Minibinder design against a molybdenum cofactor cytidylyltransferase

The target is the molybdenum cofactor cytidylyltransferase of Chitinophaga sp. CF118, or possibly one domain of it.

Target sequence: MPVNQLMKRPPDKHGILILAAGNASRFGSPKQLLFYQHKTFIRRIAEEATRALGNALVVVTGANAELIEPEIADLTFVRNEEWEEGMGTSISKGITEMMKLFPALEDVTILVCDQPHVSASLLLQMAAQKEATGKGMIACAYNNTIGTPSLFDKHYFNALCTLNGQQGAKVLLQKFPEDVAVVDFPSGAIDIDTREDYERLIQSV

The starting design is a helical minibinder of 73 residues: MEKPTPEQAARFRRELEELSDVLSPEEYEDLLELLDIHEEMGLSLEVFAYAVRSIRGYEPEWIEEFLVALIAQ

Predicted starting complex, target first:
């Protein structure tokens, strides 16, 4: 037998948190389950993130959890019953679960399902930017703003867990701008909010 | 860095295959995944090296020679 079973495994130092708790009422069905290039949005983002960063991954479900969770039955997920109170409850629940499951994490990258152009390359660039700059937060720049995907060093985990329900993680980017570096992600401006957005996505090459 | 040309991509894969005697199957598959990402979207050398050493956690001497070969493009 080869000795490859004795090789060191990458430590679970880089976490992936996928926020999938939101309600996409305009489609009549969950946006997380829309197809693009033969995969659902949620499968696409999960697979790109694991290709880049490894397997310390948690998905937060909420609205439509009973439809979404079968699609990700092979992944770790936590259901947020308080999803209607805002994104802060989903972030808090997800980070809390990640700290329990992966106690050696040094950082977490927060992703949403409606940015179908997020790639493993982008996520690797973000992780490398953290090392190169020494900053505690890495965000993506698009559409004259910064946002998701966003990477947070472990010293922000408690702040993420204490967000009020209406806050997103962007509040930390705004509060501590001196500790933020950015990666350009122009296609991040393409987020899928309406049927028309989705039709444009699947007709583009 | 820009995406590799098909010739560069084929060369990188051949160089990786020539390391097969010193790579575990898991190492080989992880490095193939990074080459796939590089072919799809382009990675700077700095990002590629970071991924090998810090995210995948590989530190054998042969990786430095492989990374130098990528620079020689």
């Amino acid at each position: 037998m080869p000795v490859n079973q004795l090789m060191k495994r990458p430590p679970d130092k880089h976490g992936i948190l996928i926020l999938a708790a939101g309600n996409a009422s305009r489609f009549g069905s969950p946006k997380q389950l829309l197809f693009y290039q033969h995969k659902t949005f949620i499968r696409r983002i999960a697979e790109e993130a694991t290709r880049a960063l490894g397997n310390a991954l948690v998905v937060v479900t909420g609205a439509n959890a009973e439809l979404i969770e079968p699609e990700i039955a092979d992944l770790t997920f936590v259901r947020n019953e308080e999803w209607e109170e805002g994104m802060g409850t989903s972030i808090s629940k997800g980070i809390t679960e990640m700290m329990k499951l992966f106690p050696a994490l040094e950082d977490v990258t927060i992703l949403v399902c409606d940015q179908p152009h997020v790639s493993a390359s982008l996520l690797l660039q973000m992780a490398a930017q953290k090392e190169a700059t020494g900053k505690g937060m890495i965000a993506c720049a698009y559409n004259n703003t910064i946002g998701t995907p966003s990477l947070f060093d472990k010293h922000y985990f408690n702040a993420l867990c204490t967000l009020n329900g209406q806050q997103g993680a962007k509040v930390l980017l705004q509060k501590f701008p001196e500790d933020v570096a950015v990666v350009d992600f122009p296609s991040g401006a393409i987020d899928i909010d309406t049927r028309e957005d989705y039709e444009r996505l699947i007709q583009s090459v | 860095m820009e995406k590799p040309t098909p010739e560069q991509a084929a060369r990188f894969r051949r160089e990786l295959e020539e390391l097969s005697d010193v790579l575990s199957p898991e190492e080989y598959e992880d490095l193939l995944e990074l080459l796939d990402i590089h072919e799809e979207m382009g990675l700077s050398l700095e990002v590629f090296a970071y991924a090998v050493r810090s995210i995948r956690g590989y530190e054998p001497e042969w990786i430095e020679e492989f990374l130098v070969a990528l620079i020689a493009q």

The site is mostly helical, with target E48 and R51 on one side and the stretch from A120 to A132 on the other. The binder meets it chiefly with helices 2 and 3 and the loop between them. All structures and binding effects here come from computation, and none has been measured. Each variant is made from, and compared with, the best design so far, called the reference.

1. R56N is predicted to be strongly deleterious. Binder R56, in the loop after helix 3, hydrogen bonds to the backbone of target R51 and A52. The variant cannot be placed reliably on the target, plausibly because asparagine is too short to reach that backbone.

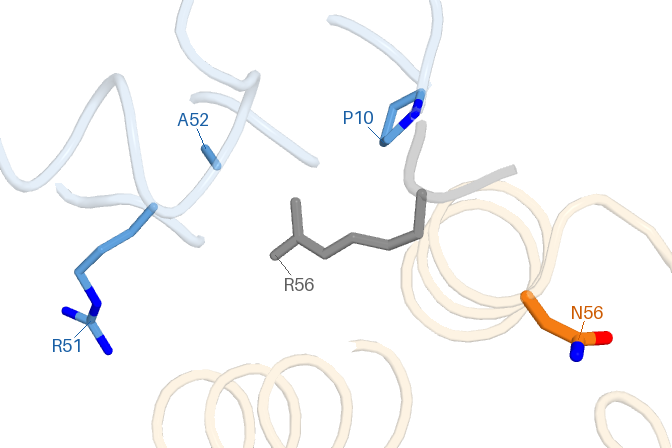
R56N laid onto the earlier design's pose near target P10, R51 and A52, with the old side chain gray, the new one orange and target residues blue. Throughout, dashed lines are the polar contacts of just the one model drawn; the text goes by what most predictions agree on, which may be fewer bonds.

2. With I37V, predicted affinity decreases sharply. Binder I37, on helix 2, rests against target A120, S121 and L124. Valine is only one carbon smaller, yet the binding mode becomes uncertain, which suggests that this patch needs a close fit.

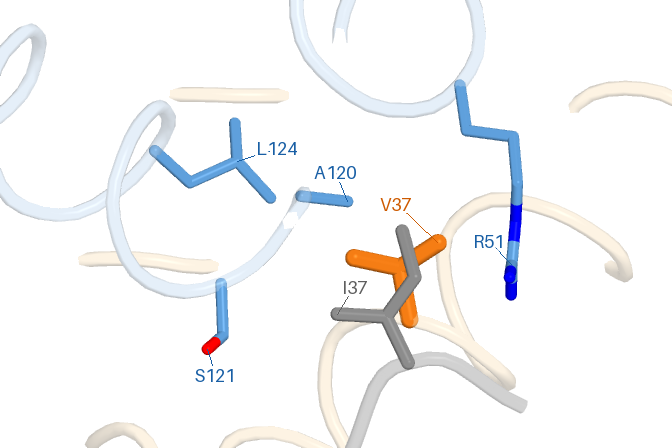
I37V with target R51, A120, S121 and L124.

3. M41D is a much better predicted binder. At the end of binder helix 2, methionine simply lies against target S121, whereas aspartate keeps that contact and adds a hydrogen bond. A short carboxylate is a natural partner for a serine near the start of a helix, and this probably explains the gain. The variant becomes the reference.

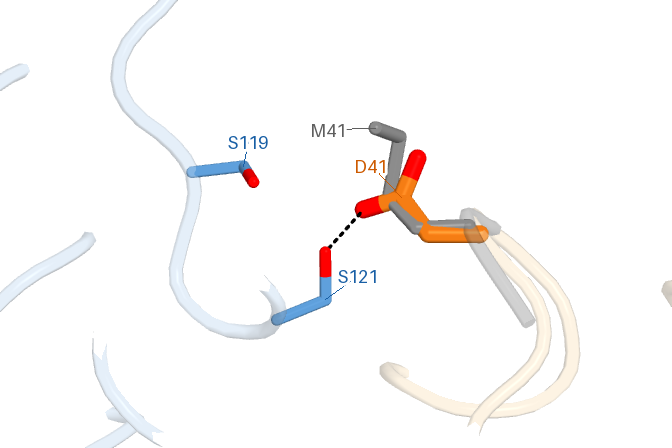
M41D with target S119 and S121.

4. V47Q is predicted to destabilize the complex. Binder V47, on helix 3, touches target L124 and Q125. Glutamine keeps both and hydrogen bonds to the target S121 backbone, while binder R53 gains a salt bridge to target E131. However, binder I37 loses target L124, and binder Y50 and R56 lose hydrogen bonds to the backbone of target A127 and A52, respectively. The new polar contacts apparently do not repay those losses.

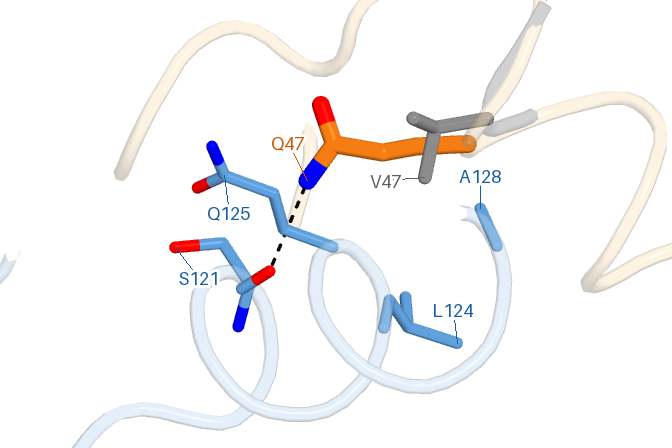
V47Q with target S121, L124, Q125 and A128.

5. I37E lowers predicted affinity greatly. In the reference, binder I37 touches target R51 as well as A120, S121 and L124. Glutamate might in principle pair with the arginine, but no dependable binding mode emerges. Putting a charge against a largely nonpolar patch is the likely cost.

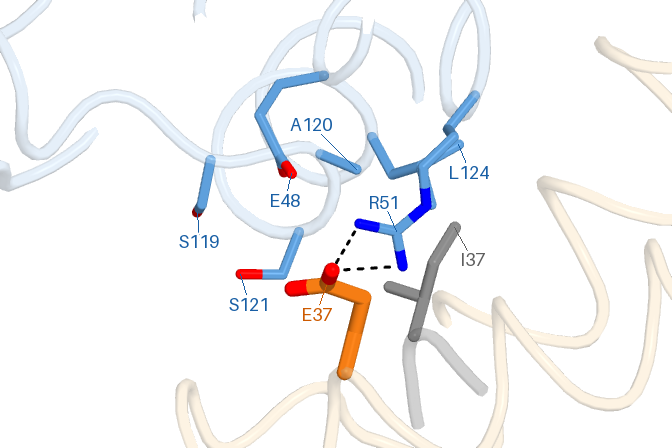
I37E with target E48, R51, S119, A120, S121 and L124.

6. I37Y is a far poorer predicted binder. Tyrosine offers plenty of nonpolar surface to target A120 and L124, but the model cannot settle on a placement. The ring is probably too bulky for the space isoleucine fills.

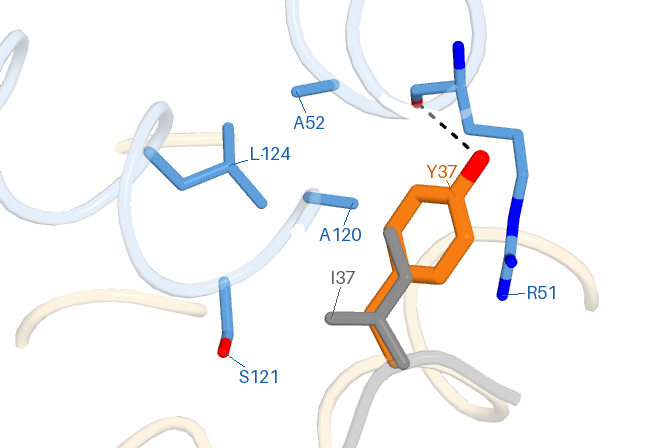
I37Y with target R51, A52, A120, S121 and L124.

7. V47N is predicted to be deleterious. Asparagine gives up valine's packing against target L124 and only grazes target Q125 and A128. Taken with the glutamine result, this suggests that a compact nonpolar side chain suits the position better than an amide.

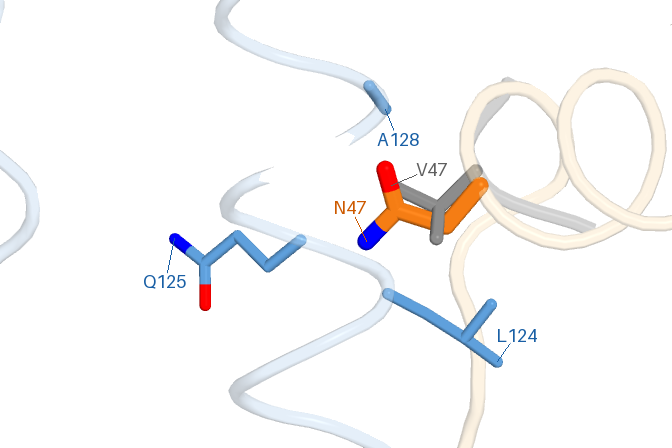
V47N with target L124, Q125 and A128.

8. Predicted affinity increases with A69E. The position is on binder helix 4, and neither residue makes a lasting contact with the target. The only interface change is that binder L43 loses target L124, so the contacts do not explain the gain. The edit is carried forward alongside M41D.

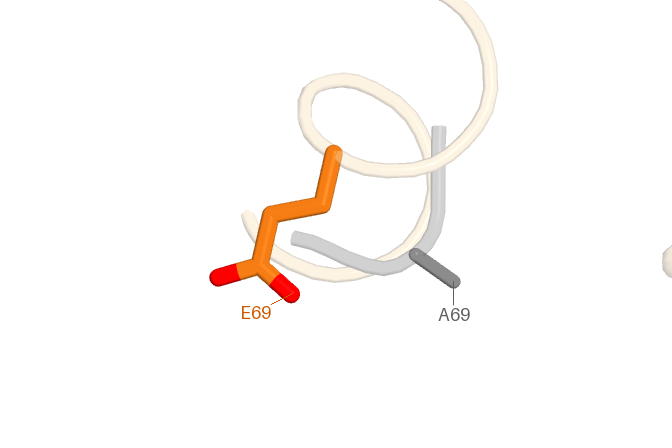
A69E, with no target residue close enough to be drawn.

9. D41S is predicted to destabilize the complex substantially. Serine loses the aspartate's hydrogen bond to target S121 and hardly reaches that residue. Being small and polar is seemingly not enough, and the reach and charge of the carboxylate probably both matter.

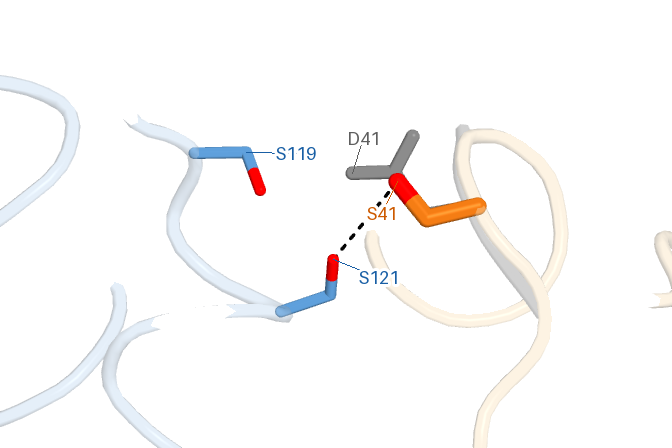
D41S with target S119 and S121.

10. D36W/L43S/E59L/P60T is a much poorer predicted binder. In the reference, binder D36 on helix 2 brushes target R51, and loop residue L43 sits against target S121. Binder E59, in a later loop, contacts target M7 and shares a backbone hydrogen bond with it, while P60 on helix 4 has no stable partner. The variant has no trustworthy placement, and the loss cannot be assigned to any one edit.

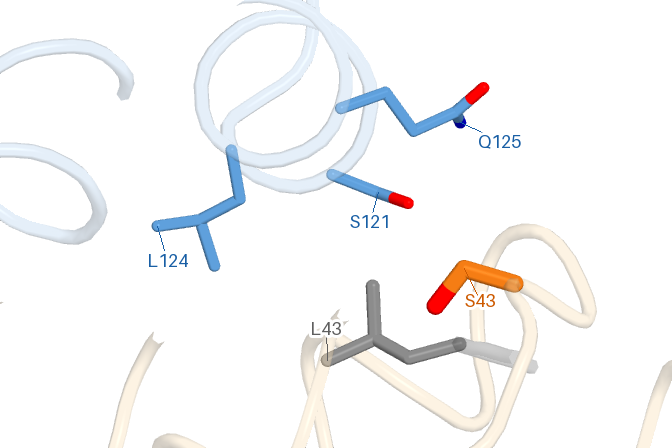
The L43S edit with target S121, L124 and Q125.

11. F12Y/E15Y/S54Q/I63A is predicted to be beneficial. Binder positions 12 and 15, on helix 1, have no steady target contact before or after. On helix 3, Q54 keeps serine's faint contact with target H14 and adds an equally faint one with target E131. On helix 4, A63 gives up isoleucine's contact with target L6. The binder also moves, and its A51 no longer fits closely against target L124. These changes offer no clear explanation, and no single edit can be credited. All four enter the reference.

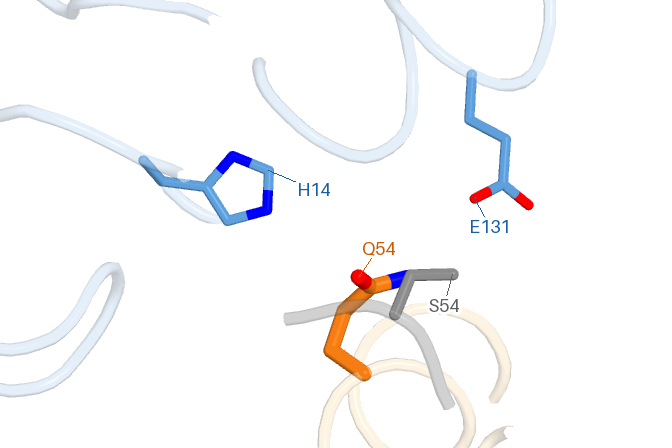
The S54Q edit with target H14 and E131.

12. With L43K, predicted affinity falls steeply. Binder L43 lies against target S121 from the loop between helices 2 and 3, and with lysine the binding mode is unresolved. The earlier variant containing L43S fared similarly, which is consistent with a need for a nonpolar residue, although only lysine is tested alone.

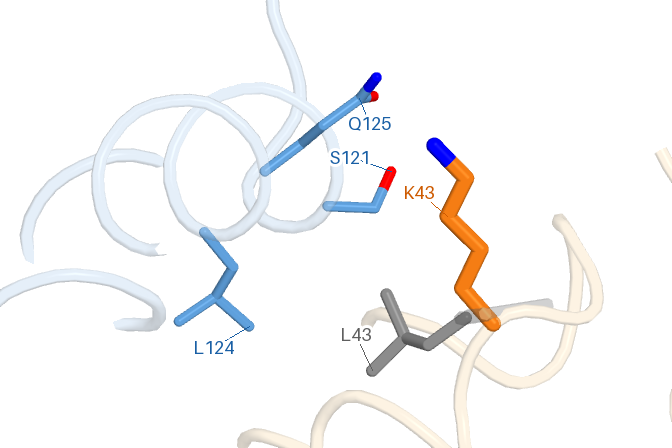
L43K laid onto the earlier design's pose, with target S121, L124 and Q125.

13. A51W is a poorer predicted binder. Binder A51, on helix 3, only skims target L124. Tryptophan reaches target H14, L53, L124 and A127 and hydrogen bonds to the L124 backbone. The binder shifts, bringing its L43 onto target L124 and its V47 onto target A128, but its Y50 loses target A127 and its R53 loses the salt bridge to target E131. The ring seems to make its contacts at the expense of the surrounding fit.

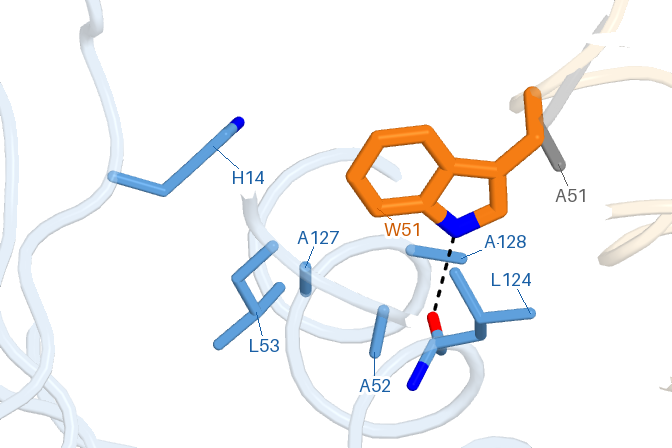
A51W with target H14, A52, L53, L124, A127 and A128.

14. I37L is predicted to be highly deleterious. Leucine retains target R51 and A120 but loses S121 and L124. As the binder moves, its E27 picks up target M7, including a hydrogen bond to the backbone, and its L43 gains target L124. Binder E40 leaves the like-charged target E48, and the bridge from binder R53 to target E131 breaks. Since leucine and isoleucine are isomers, shape appears to matter here as well as size and polarity.

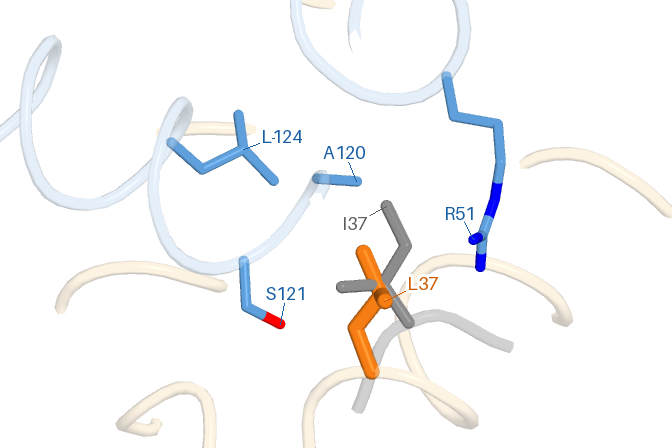
I37L with target R51, A120, S121 and L124.

15. Predicted affinity decreases with L23I. Binder L23, in the loop before helix 2, makes only glancing contact with target M1. Isoleucine loses it, and the binder shifts. So faint a contact hardly explains the result, and the new branching may instead disturb the loop.

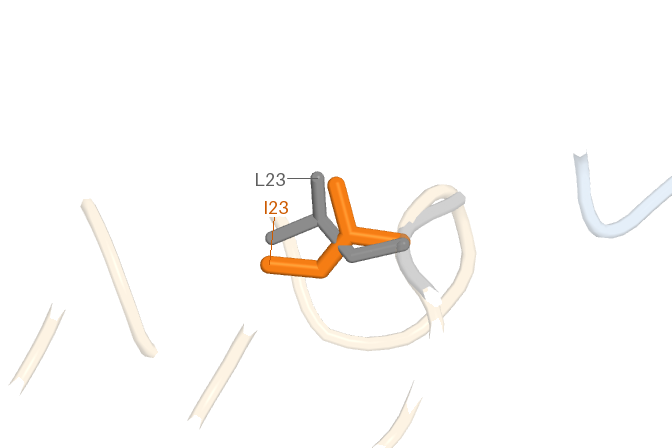
L23I, with no target residue near enough to be drawn.

16. E46Q is predicted to destabilize the complex greatly. Both side chains, on binder helix 3, just brush target A132. The binder repositions, and its E40 moves away from target E48, which alone should relieve repulsion. The contacts leave this outcome unexplained.

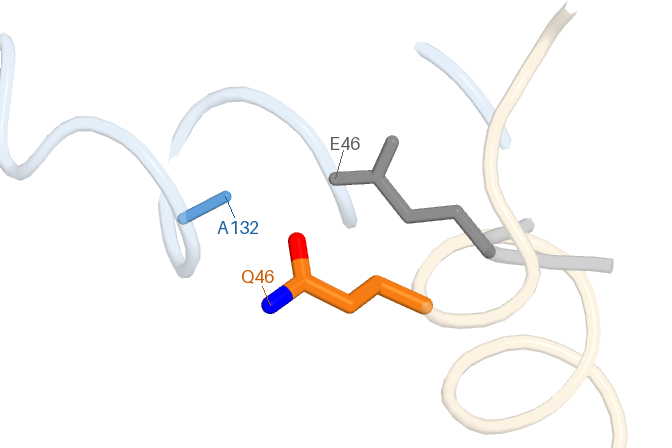
E46Q with target A132.

17. A51Y is a far poorer predicted binder. Tyrosine presses against target L124 more fully than alanine does, but the binder is displaced. As with tryptophan, the likely reading is that an aromatic ring keeps helix 3 from seating as it does in the reference.

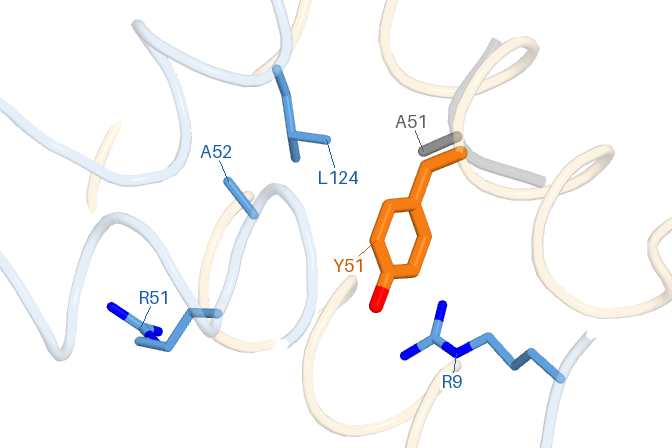
A51Y with target R9, R51, A52 and L124.

The best design overall is variant 11, which carries F12Y/E15Y/M41D/S54Q/I63A/A69E. It is a much better predicted binder than the start, and its interface is modelled with confidence.

Final sequence: MEKPTPEQAARYRRYLEELSDVLSPEEYEDLLELLDIHEEDGLSLEVFAYAVRQIRGYEPEWAEEFLVELIAQ

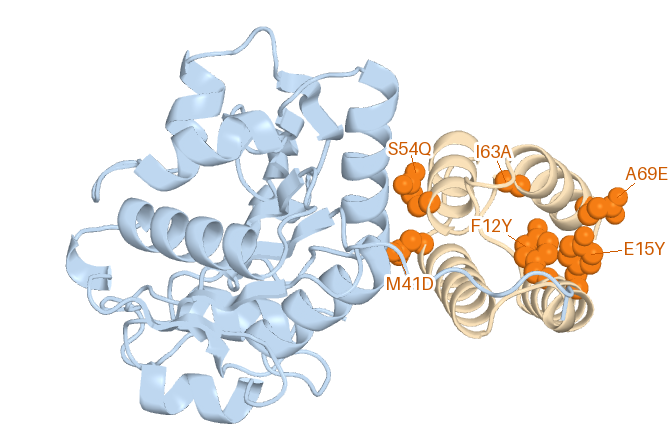
The whole final complex, with the target pale blue, the binder pale orange and the side chains that differ from the start as orange spheres.

The predictions favor a closely fitted nonpolar center against target A120, S121 and L124. Binder position 37 needs isoleucine, which does far better than smaller, larger, charged or isomeric replacements. Leucine at binder 43 and valine at 47 flank it, and Y50 covers target A127, A128 and E131. Binder 51 does best as alanine.

Around that center, the predictions favor aspartate at binder 41, hydrogen bonded to target S121. They also favor keeping binder R56, which reaches the target backbone in the starting design, and binder E46 and L23, for less clear reasons. Salt bridges join binder E26 to target R9, binder E33 and E40 to target R51, and binder R53 to target E131, though none is tested directly. The changes to avoid are amides at binder 47, lysine at 43 and aromatic rings at 37 or 51. An added contact can come with lower predicted affinity when it disturbs the fit of its neighbors.